Designing an antibody against a fungal acylphosphatase

How does an antibody grip a surface where positive and negative charges sit side by side? This site on acylphosphatase from Teratosphaeriaceae spans a helix, a loop and neighbouring strands, mixing acidic and basic side chains with a methionine and stretches of polar backbone.

The target sequence is MSKRITYKVEGDVQGVNYRSFAVQKANGLNITGWAKNESDGTVGGEAQGDASSIDKFVEHLRMGPSAAKVSKVDHSDIETKNSDNGFER

The starting antibody variable domains are VH: EVQLVQSGAEVKKPGSSVKVSCKASGGNFRRSISSWVRQAPGQGLEWMGGYHPFLETANYAQKFQGRVTITADESTSTAYMELSSLRSEDTAVYYCARLVYRYSGGSSYIPEAFAYWGQGTLVTVSS VL: DIQMTQSPSSLSASVGDRVTITCRASQSIYTSLNWYQQKPGKAPKLLIYDASSLQSGVPSRFSGSGSGTDFTLTISSLQPEDFATYYCQQDYRRPYTFGQGTKLEIK

The predicted pose of the binder on its target:
């Protein structure tokens, strides 16, 4: 079943290639959505795909790229969309 | 409450390999990073690397890159650390440790440092 | 790699004393600093994580402070069971690294 989430990643996560990391993992899992740097120092976004892929994607977000320090990952279910163009940064 | 039980002490010759096991009970093995730390006699602690069973990804300290392999068998809840091309300088106590994620209210997650440790495995490398 | 330097390397103190151990990182690690206690022949035990958060089951006489590069572990009233070696460790960036240790002896 297709599932969509909103997510927020806290920690030292900007300027460490976090968004490129998220794009790479999303593409490998056939996930659409987006990631962007937020003004509060977090990385936020949305992700849509099958439920098992979303579960693995969130686990990748908890790990992060080697240069990042991830301290918290929040996510919530949201309504699915038909209008994504892949996974954007 | 996680318990980690390691395989017994080993004596090895230079140039050989050693594989130490670490059986976990309790906790979520699949979501727990299996980390390995060693301690040479009379010395401090040295992180070697870790392996994430669910993601099937490993990270190794560069000092050990090419000589260490950390794996896990989810069906037996057992992690393994293999160190090859052993030298006398590899004589140490090898510990497995767990970096266990936990959740607080809602769907948030709060990481923990190395909260759980095995009892250690002495590996002696001598000719 | 981020180097962690502890001070002092060893110290002796009496039961009831207030003991302070310091740890310095070679670059800012914000609050990504953990403290461990290790008794002879035993595995390390986590005391403090995230610079100042007390691990479950650890006595409240242990406290941690600091951020950036300078960190302190304090034992407010030393007990006989606190004889051990103490290590700081950063988890800000891989490879995770430990301080060289501080051996605490009870007079």

Every structure here is computed, and every effect on binding is a model's judgement of the interface rather than a measurement. Residues are numbered sequentially along each chain. Each variant is made from, and compared with, the best design so far.

What does heavy-chain R31->Y do in CDR-H1? It ranks worse than the starting design. The arginine forms salt bridges with D55 and E59 on the target helix, whereas tyrosine only rests against E59. Those charge pairs seem worth the cost of lying near positively charged target R62.

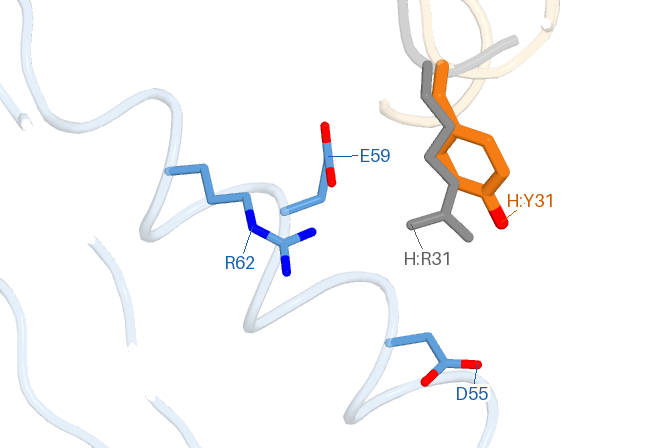
Heavy-chain R31->Y, with the old side chain gray, the new one orange, and target D55, E59 and R62 blue. These views use one predicted model apiece and draw its polar contacts as dashes; the discussion ignores those that don't recur across predictions.

How does heavy-chain F54->N + heavy-chain Y101->H + light-chain R93->F fare? The predicted loss is large. Beforehand, the phenylalanine lies against target D55, K56 and E59, the tyrosine grazes the helix, and the arginine hydrogen-bonds to the backbone of target A67. The variant cannot be placed reliably, so its contacts are unknown and no single swap can be blamed.

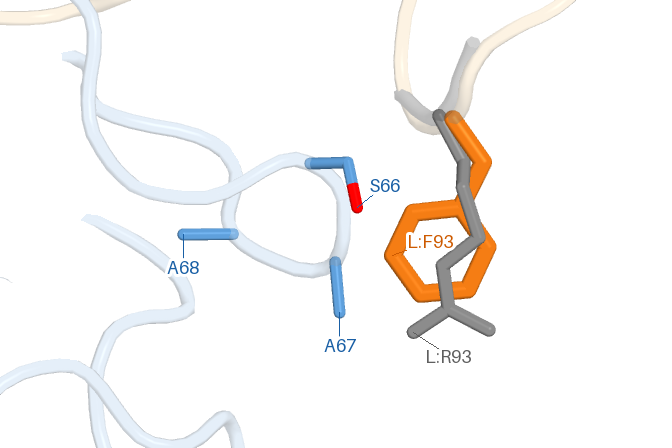
Light-chain R93->F, overlaid on the earlier pose, with target S66, A67 and A68.

What about heavy-chain R31->V + I33->Y + Y103->R? The modelled interaction gets weaker. Valine touches target E59 but cannot form salt bridges, and the new tyrosine meets target M63 as isoleucine did. In CDR-H3, the new arginine gives up the old ring's contact with target R62. Lost charge pairing is one plausible contributor.

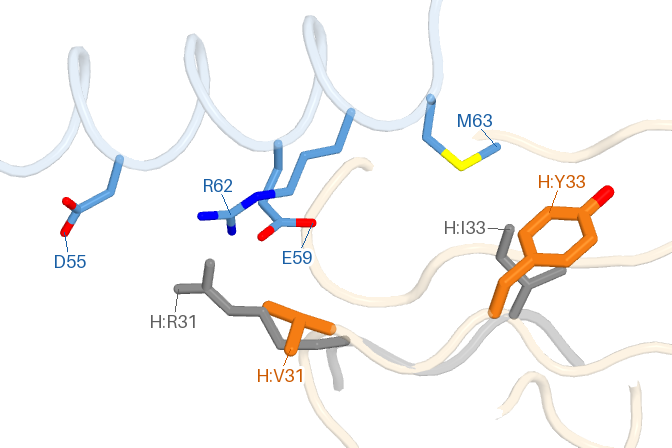
Heavy-chain R31->V + I33->Y with target D55, E59, R62 and M63.

What follows from heavy-chain Y103->A + P111->K + E112->D, all in CDR-H3? A predicted gain results, and these swaps are carried forward. Alanine drops the contact with target R62, and lysine, like the proline before it, has no stable partner. Aspartate, however, makes a salt bridge with target K69 that the longer glutamate did not, while heavy-chain I110 gains contact with target K72. The loop may sit better along the strand, though the swaps' contributions cannot be separated.

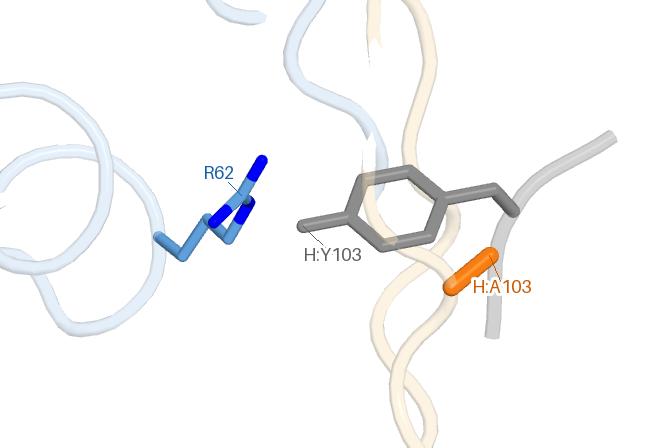
Heavy-chain Y103->A with target R62.

Where does heavy-chain R31->P + G106->K + S108->H lead? It ranks far worse. Proline forfeits the salt bridges with target D55 and E59. Lysine keeps the backbone hydrogen bond to target H75 and adds packing there. Histidine still engages target R62 and pairs backbones with target V73, but lacks serine's additional bond to the V73 backbone. Heavy-chain I110 also leaves target K72, so the damage may be spread out.

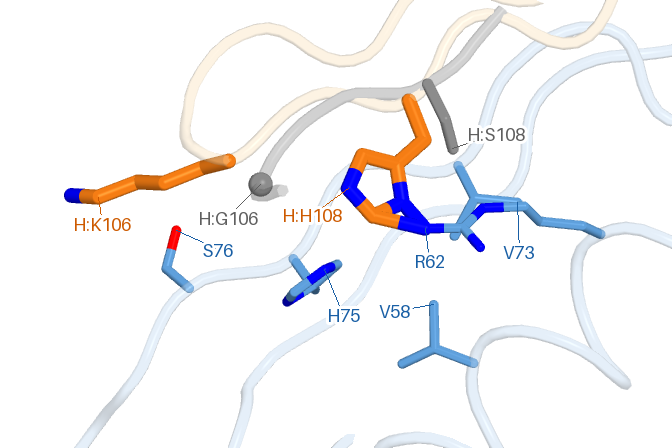
Heavy-chain S108->H + G106->K with target R62, V73 and H75.

What is the effect of heavy-chain L55->N + light-chain S32->Q? The variant underperforms badly in silico. The leucine, in CDR-H2, normally sits against target K56, E59 and H60, while the serine only brushes target K69. Putting a polar amide in a packing position could be costly, but there is no dependable pose to confirm this.

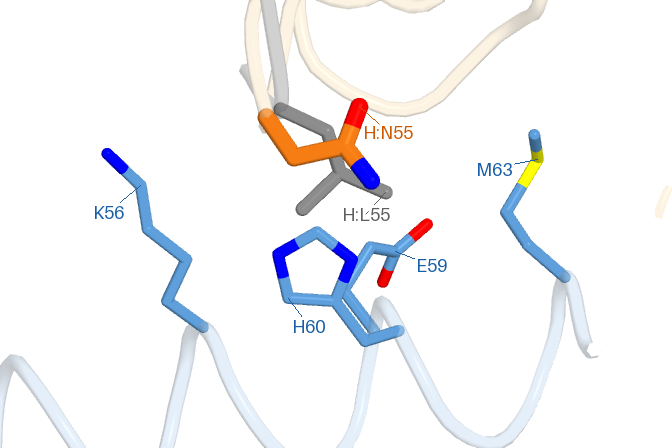
Heavy-chain L55->N, overlaid on the earlier pose, with target K56, E59, H60 and M63.

How does heavy-chain F54->L + I110->Y compare? The modelled interaction gets much weaker. Leucine retains target K56 and E59 but misses D55. The isoleucine nestles among target R62, V70, S71 and K72 and pairs backbones with S71; tyrosine merely skims S71. Nearby heavy-chain S108 loses its hold on target R62, suggesting that the bulky ring displaces the loop.

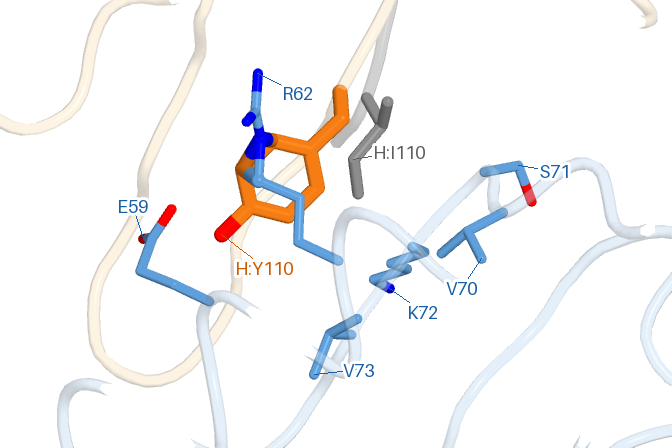
Heavy-chain I110->Y with target R62, V70, S71 and K72.

What happens with light-chain Y30->N + Q55->E? It outperforms the best design so far in silico, and both swaps stay. Light-chain position 30 only grazes target D12 before and after, and light-chain position 55 has no lasting contact either way. Elsewhere, heavy-chain R31 gains packing against target E59 and heavy-chain I110 loses target K72. These contacts do not readily explain the gain.

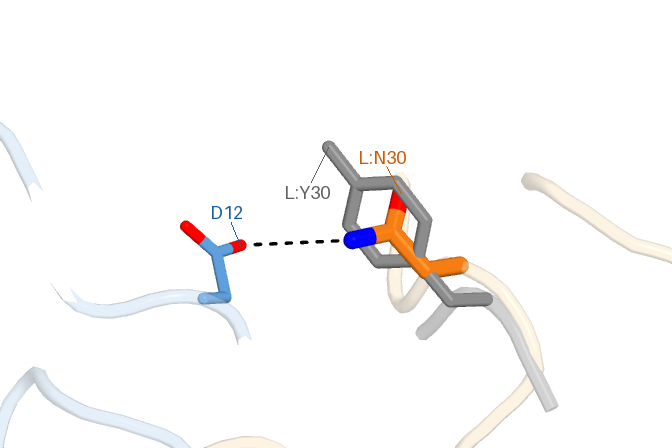
Light-chain Y30->N with target D12.

What comes of heavy-chain I110->S + heavy-chain F114->K + light-chain R94->K? This brings a large predicted loss, with no trustworthy pose. Serine is probably too small to reproduce isoleucine's packing, and lysine may not preserve the arginine's hydrogen bond to the backbone of target G64. The phenylalanine has no regular target partner, so any effect there is presumably indirect.

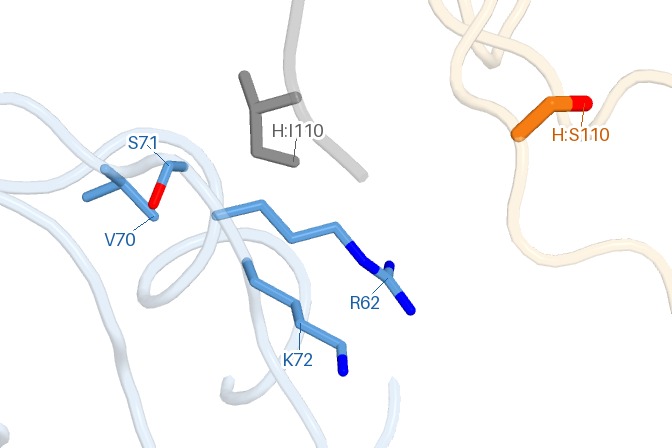
Heavy-chain I110->S, overlaid on the earlier pose, with target R62, V70, S71 and K72.

And heavy-chain L55->S + Y101->K + Y109->P? It ranks far worse, and its placement is uncertain. In the best design so far, heavy-chain L55 leans on the helix, heavy-chain Y101 hydrogen-bonds to target E59 and R62, and heavy-chain Y109 lies against target K72. A tyrosine hydroxyl can both donate and accept hydrogen bonds, which may suit that acid-base pair better than lysine does, but any of the swaps could be responsible.

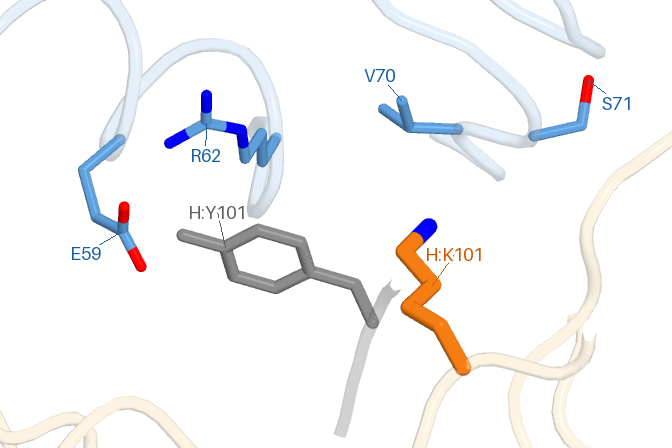
Heavy-chain Y101->K, overlaid on the earlier pose, with target E59, R62, V70 and S71.

How does heavy-chain N28->S + F54->L + D112->L perform? It underperforms in silico. Heavy-chain position 28 makes no consistent contact in either form. Leucine again misses target D55 where phenylalanine reached it, and replacing the aspartate removes its salt bridge with target K69. Heavy-chain Y101 also loses its hydrogen bond to target R62. Both packing and polar losses may count.

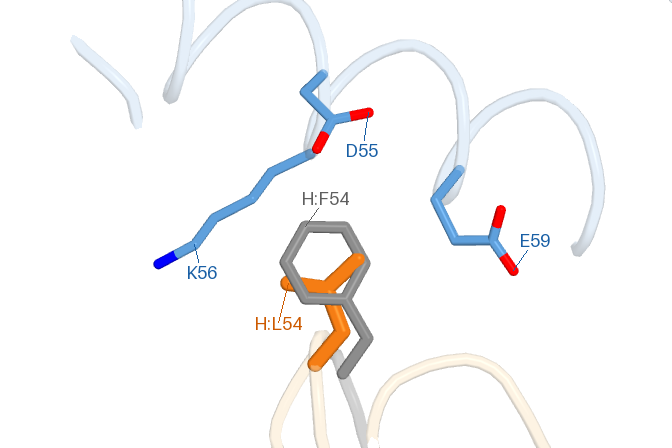
Heavy-chain F54->L with target D55, K56 and E59.

What does heavy-chain S108->N do alone? The modelled interaction weakens. Backbone pairing with target V73 survives, but the hydrogen bond and packing with target R62 disappear. Some helix packing goes too, although the light chain gains contacts with target S66 and A67. Serine's compact hydroxyl seems to fit here better than a longer amide.

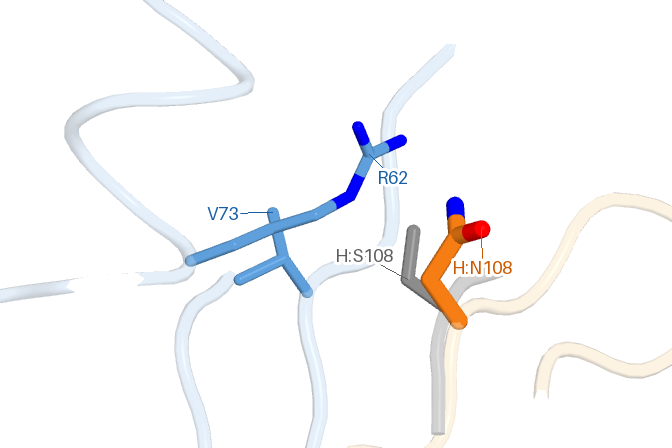
Heavy-chain S108->N with target R62 and V73.

Where does heavy-chain R102->F + S107->G + D112->P stand? Its predicted loss is large. Neither residue at heavy-chain position 102 holds the target. Glycine loses serine's hydrogen bond to target D74, and proline loses aspartate's salt bridge with target K69. Both also alter backbone flexibility, which might explain why heavy-chain Y101 lets go of target E59.

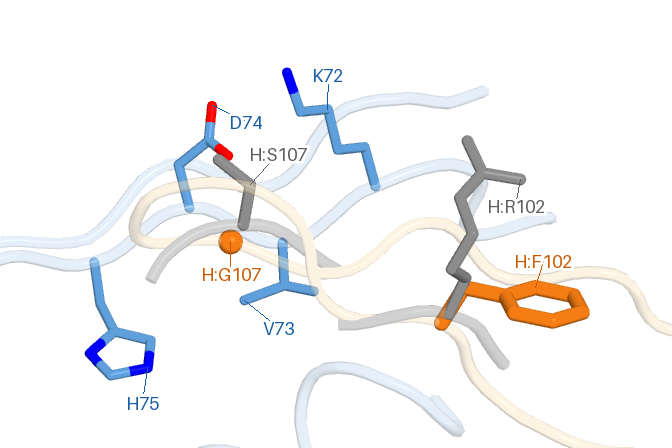
Heavy-chain S107->G + R102->F with target K72, V73, D74 and H75.

What results from heavy-chain R31->Y + S108->D? The modelled interaction becomes much weaker. Tyrosine again sacrifices the helix salt bridges. Aspartate might be expected to pair with target R62, yet it hardly reaches it, and the backbone bond to target V73 is gone. Heavy-chain Y101 loses its hydrogen bonds as well. A complementary charge apparently needs suitable geometry to be useful.

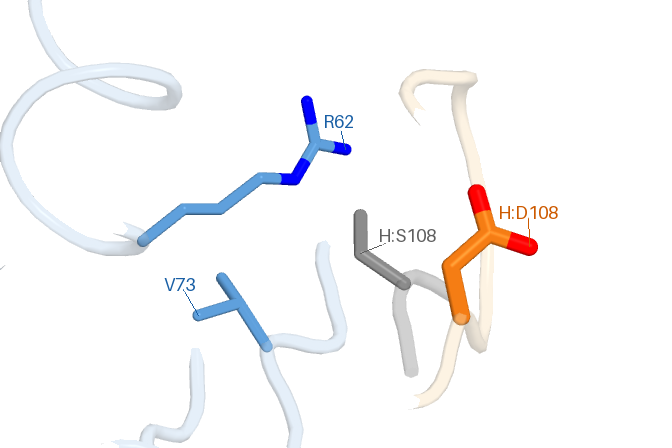
Heavy-chain S108->D with target R62 and V73.

How about heavy-chain R31->N + light-chain R93->W? The pair ranks far worse. Tryptophan settles against target A67, which the light-chain arginine only brushes in the best design so far. Neutral asparagine touches target E59 but loses the salt bridges to D55 and E59. That probably contributes, although a cost from tryptophan cannot be excluded.

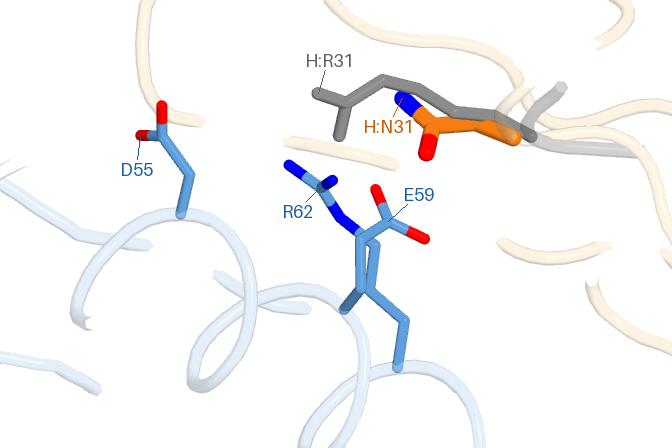
Heavy-chain R31->N with target D55, E59 and R62.

What does light-chain Y92->N do in CDR-L3? The modelled interaction gets stronger, and the swap is kept. Asparagine preserves the hydrogen bond to target D12 while shedding the ring's packing against D12 and K69. Light-chain R94 gains backbone pairing and packing with target S66, and heavy-chain I110 regains target K72, though some other contacts lapse. The smaller side chain may let neighbouring loops settle more favorably.

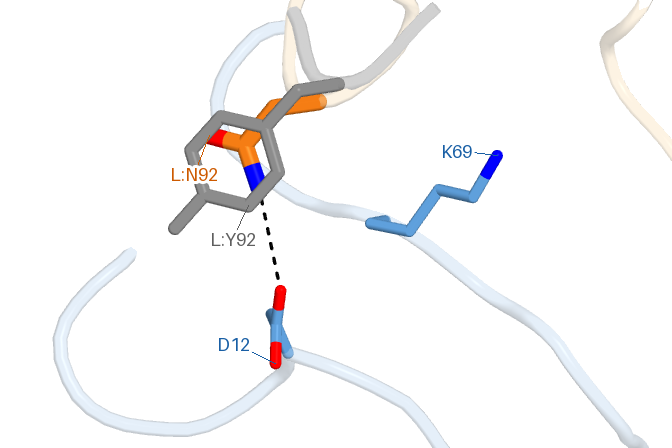
Light-chain Y92->N with target D12 and K69.

How does heavy-chain R31->L fare? It gives a predicted loss. Leucine scarcely meets target E59 and makes no salt bridges. A new hydrogen bond from heavy-chain Y109 to target K72 does not appear to compensate, again suggesting that this part of the helix favors a positive partner.

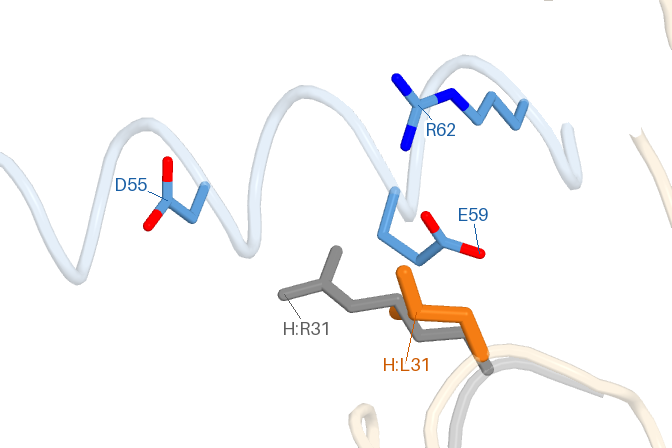
Heavy-chain R31->L with target D55, E59 and R62.

The overall best design carries heavy-chain Y103->A + P111->K + E112->D and light-chain Y30->N + Q55->E + Y92->N. It ranks far better than the start, with a confidently predicted interface.

Its sequence is VH: EVQLVQSGAEVKKPGSSVKVSCKASGGNFRRSISSWVRQAPGQGLEWMGGYHPFLETANYAQKFQGRVTITADESTSTAYMELSSLRSEDTAVYYCARLVYRASGGSSYIKDAFAYWGQGTLVTVSS VL: DIQMTQSPSSLSASVGDRVTITCRASQSINTSLNWYQQKPGKAPKLLIYDASSLESGVPSRFSGSGSGTDFTLTISSLQPEDFATYYCQQDNRRPYTFGQGTKLEIK

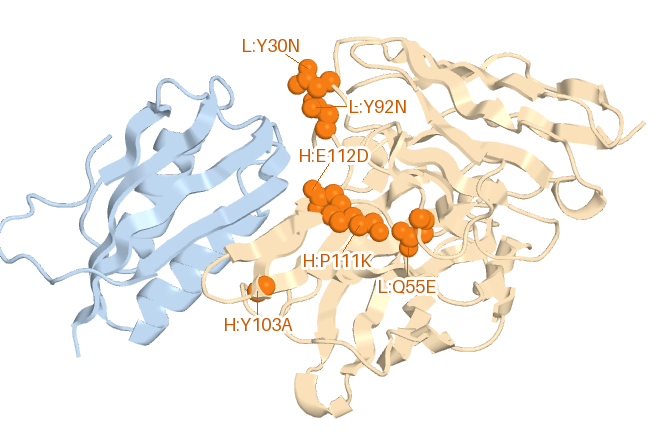
The final complex, with the target pale blue, the antibody pale orange, and side chains that differ from the start as orange spheres.

At the target helix, the predictions favor arginine at heavy-chain position 31, facing target D55 and E59; every variant that replaces it ranks worse. They also favor hydrophobic packing from heavy-chain F54 and L55 and the hydrogen-bonding ring of heavy-chain Y101, although that evidence comes from combined swaps.

Along the target strands, the favored CDR-H3 pairs backbone with backbone. It places a small hydroxyl at heavy-chain S108 beside target R62, another at heavy-chain S107 beside target D74, and branched, hydrophobic heavy-chain I110 against target V70 to K72. Acidic heavy-chain D112 and light-chain D91 meet target K69, small polar light-chain N30 and N92 meet target D12, and light-chain R94 bonds to the target loop's backbone. Of these, only heavy-chain S108 and light-chain N92 are supported by isolated swaps.

The predictions argue against removing the salt bridges, enlarging heavy-chain positions 108 or 110, and trading the hydrophobic packing residues for small polar ones.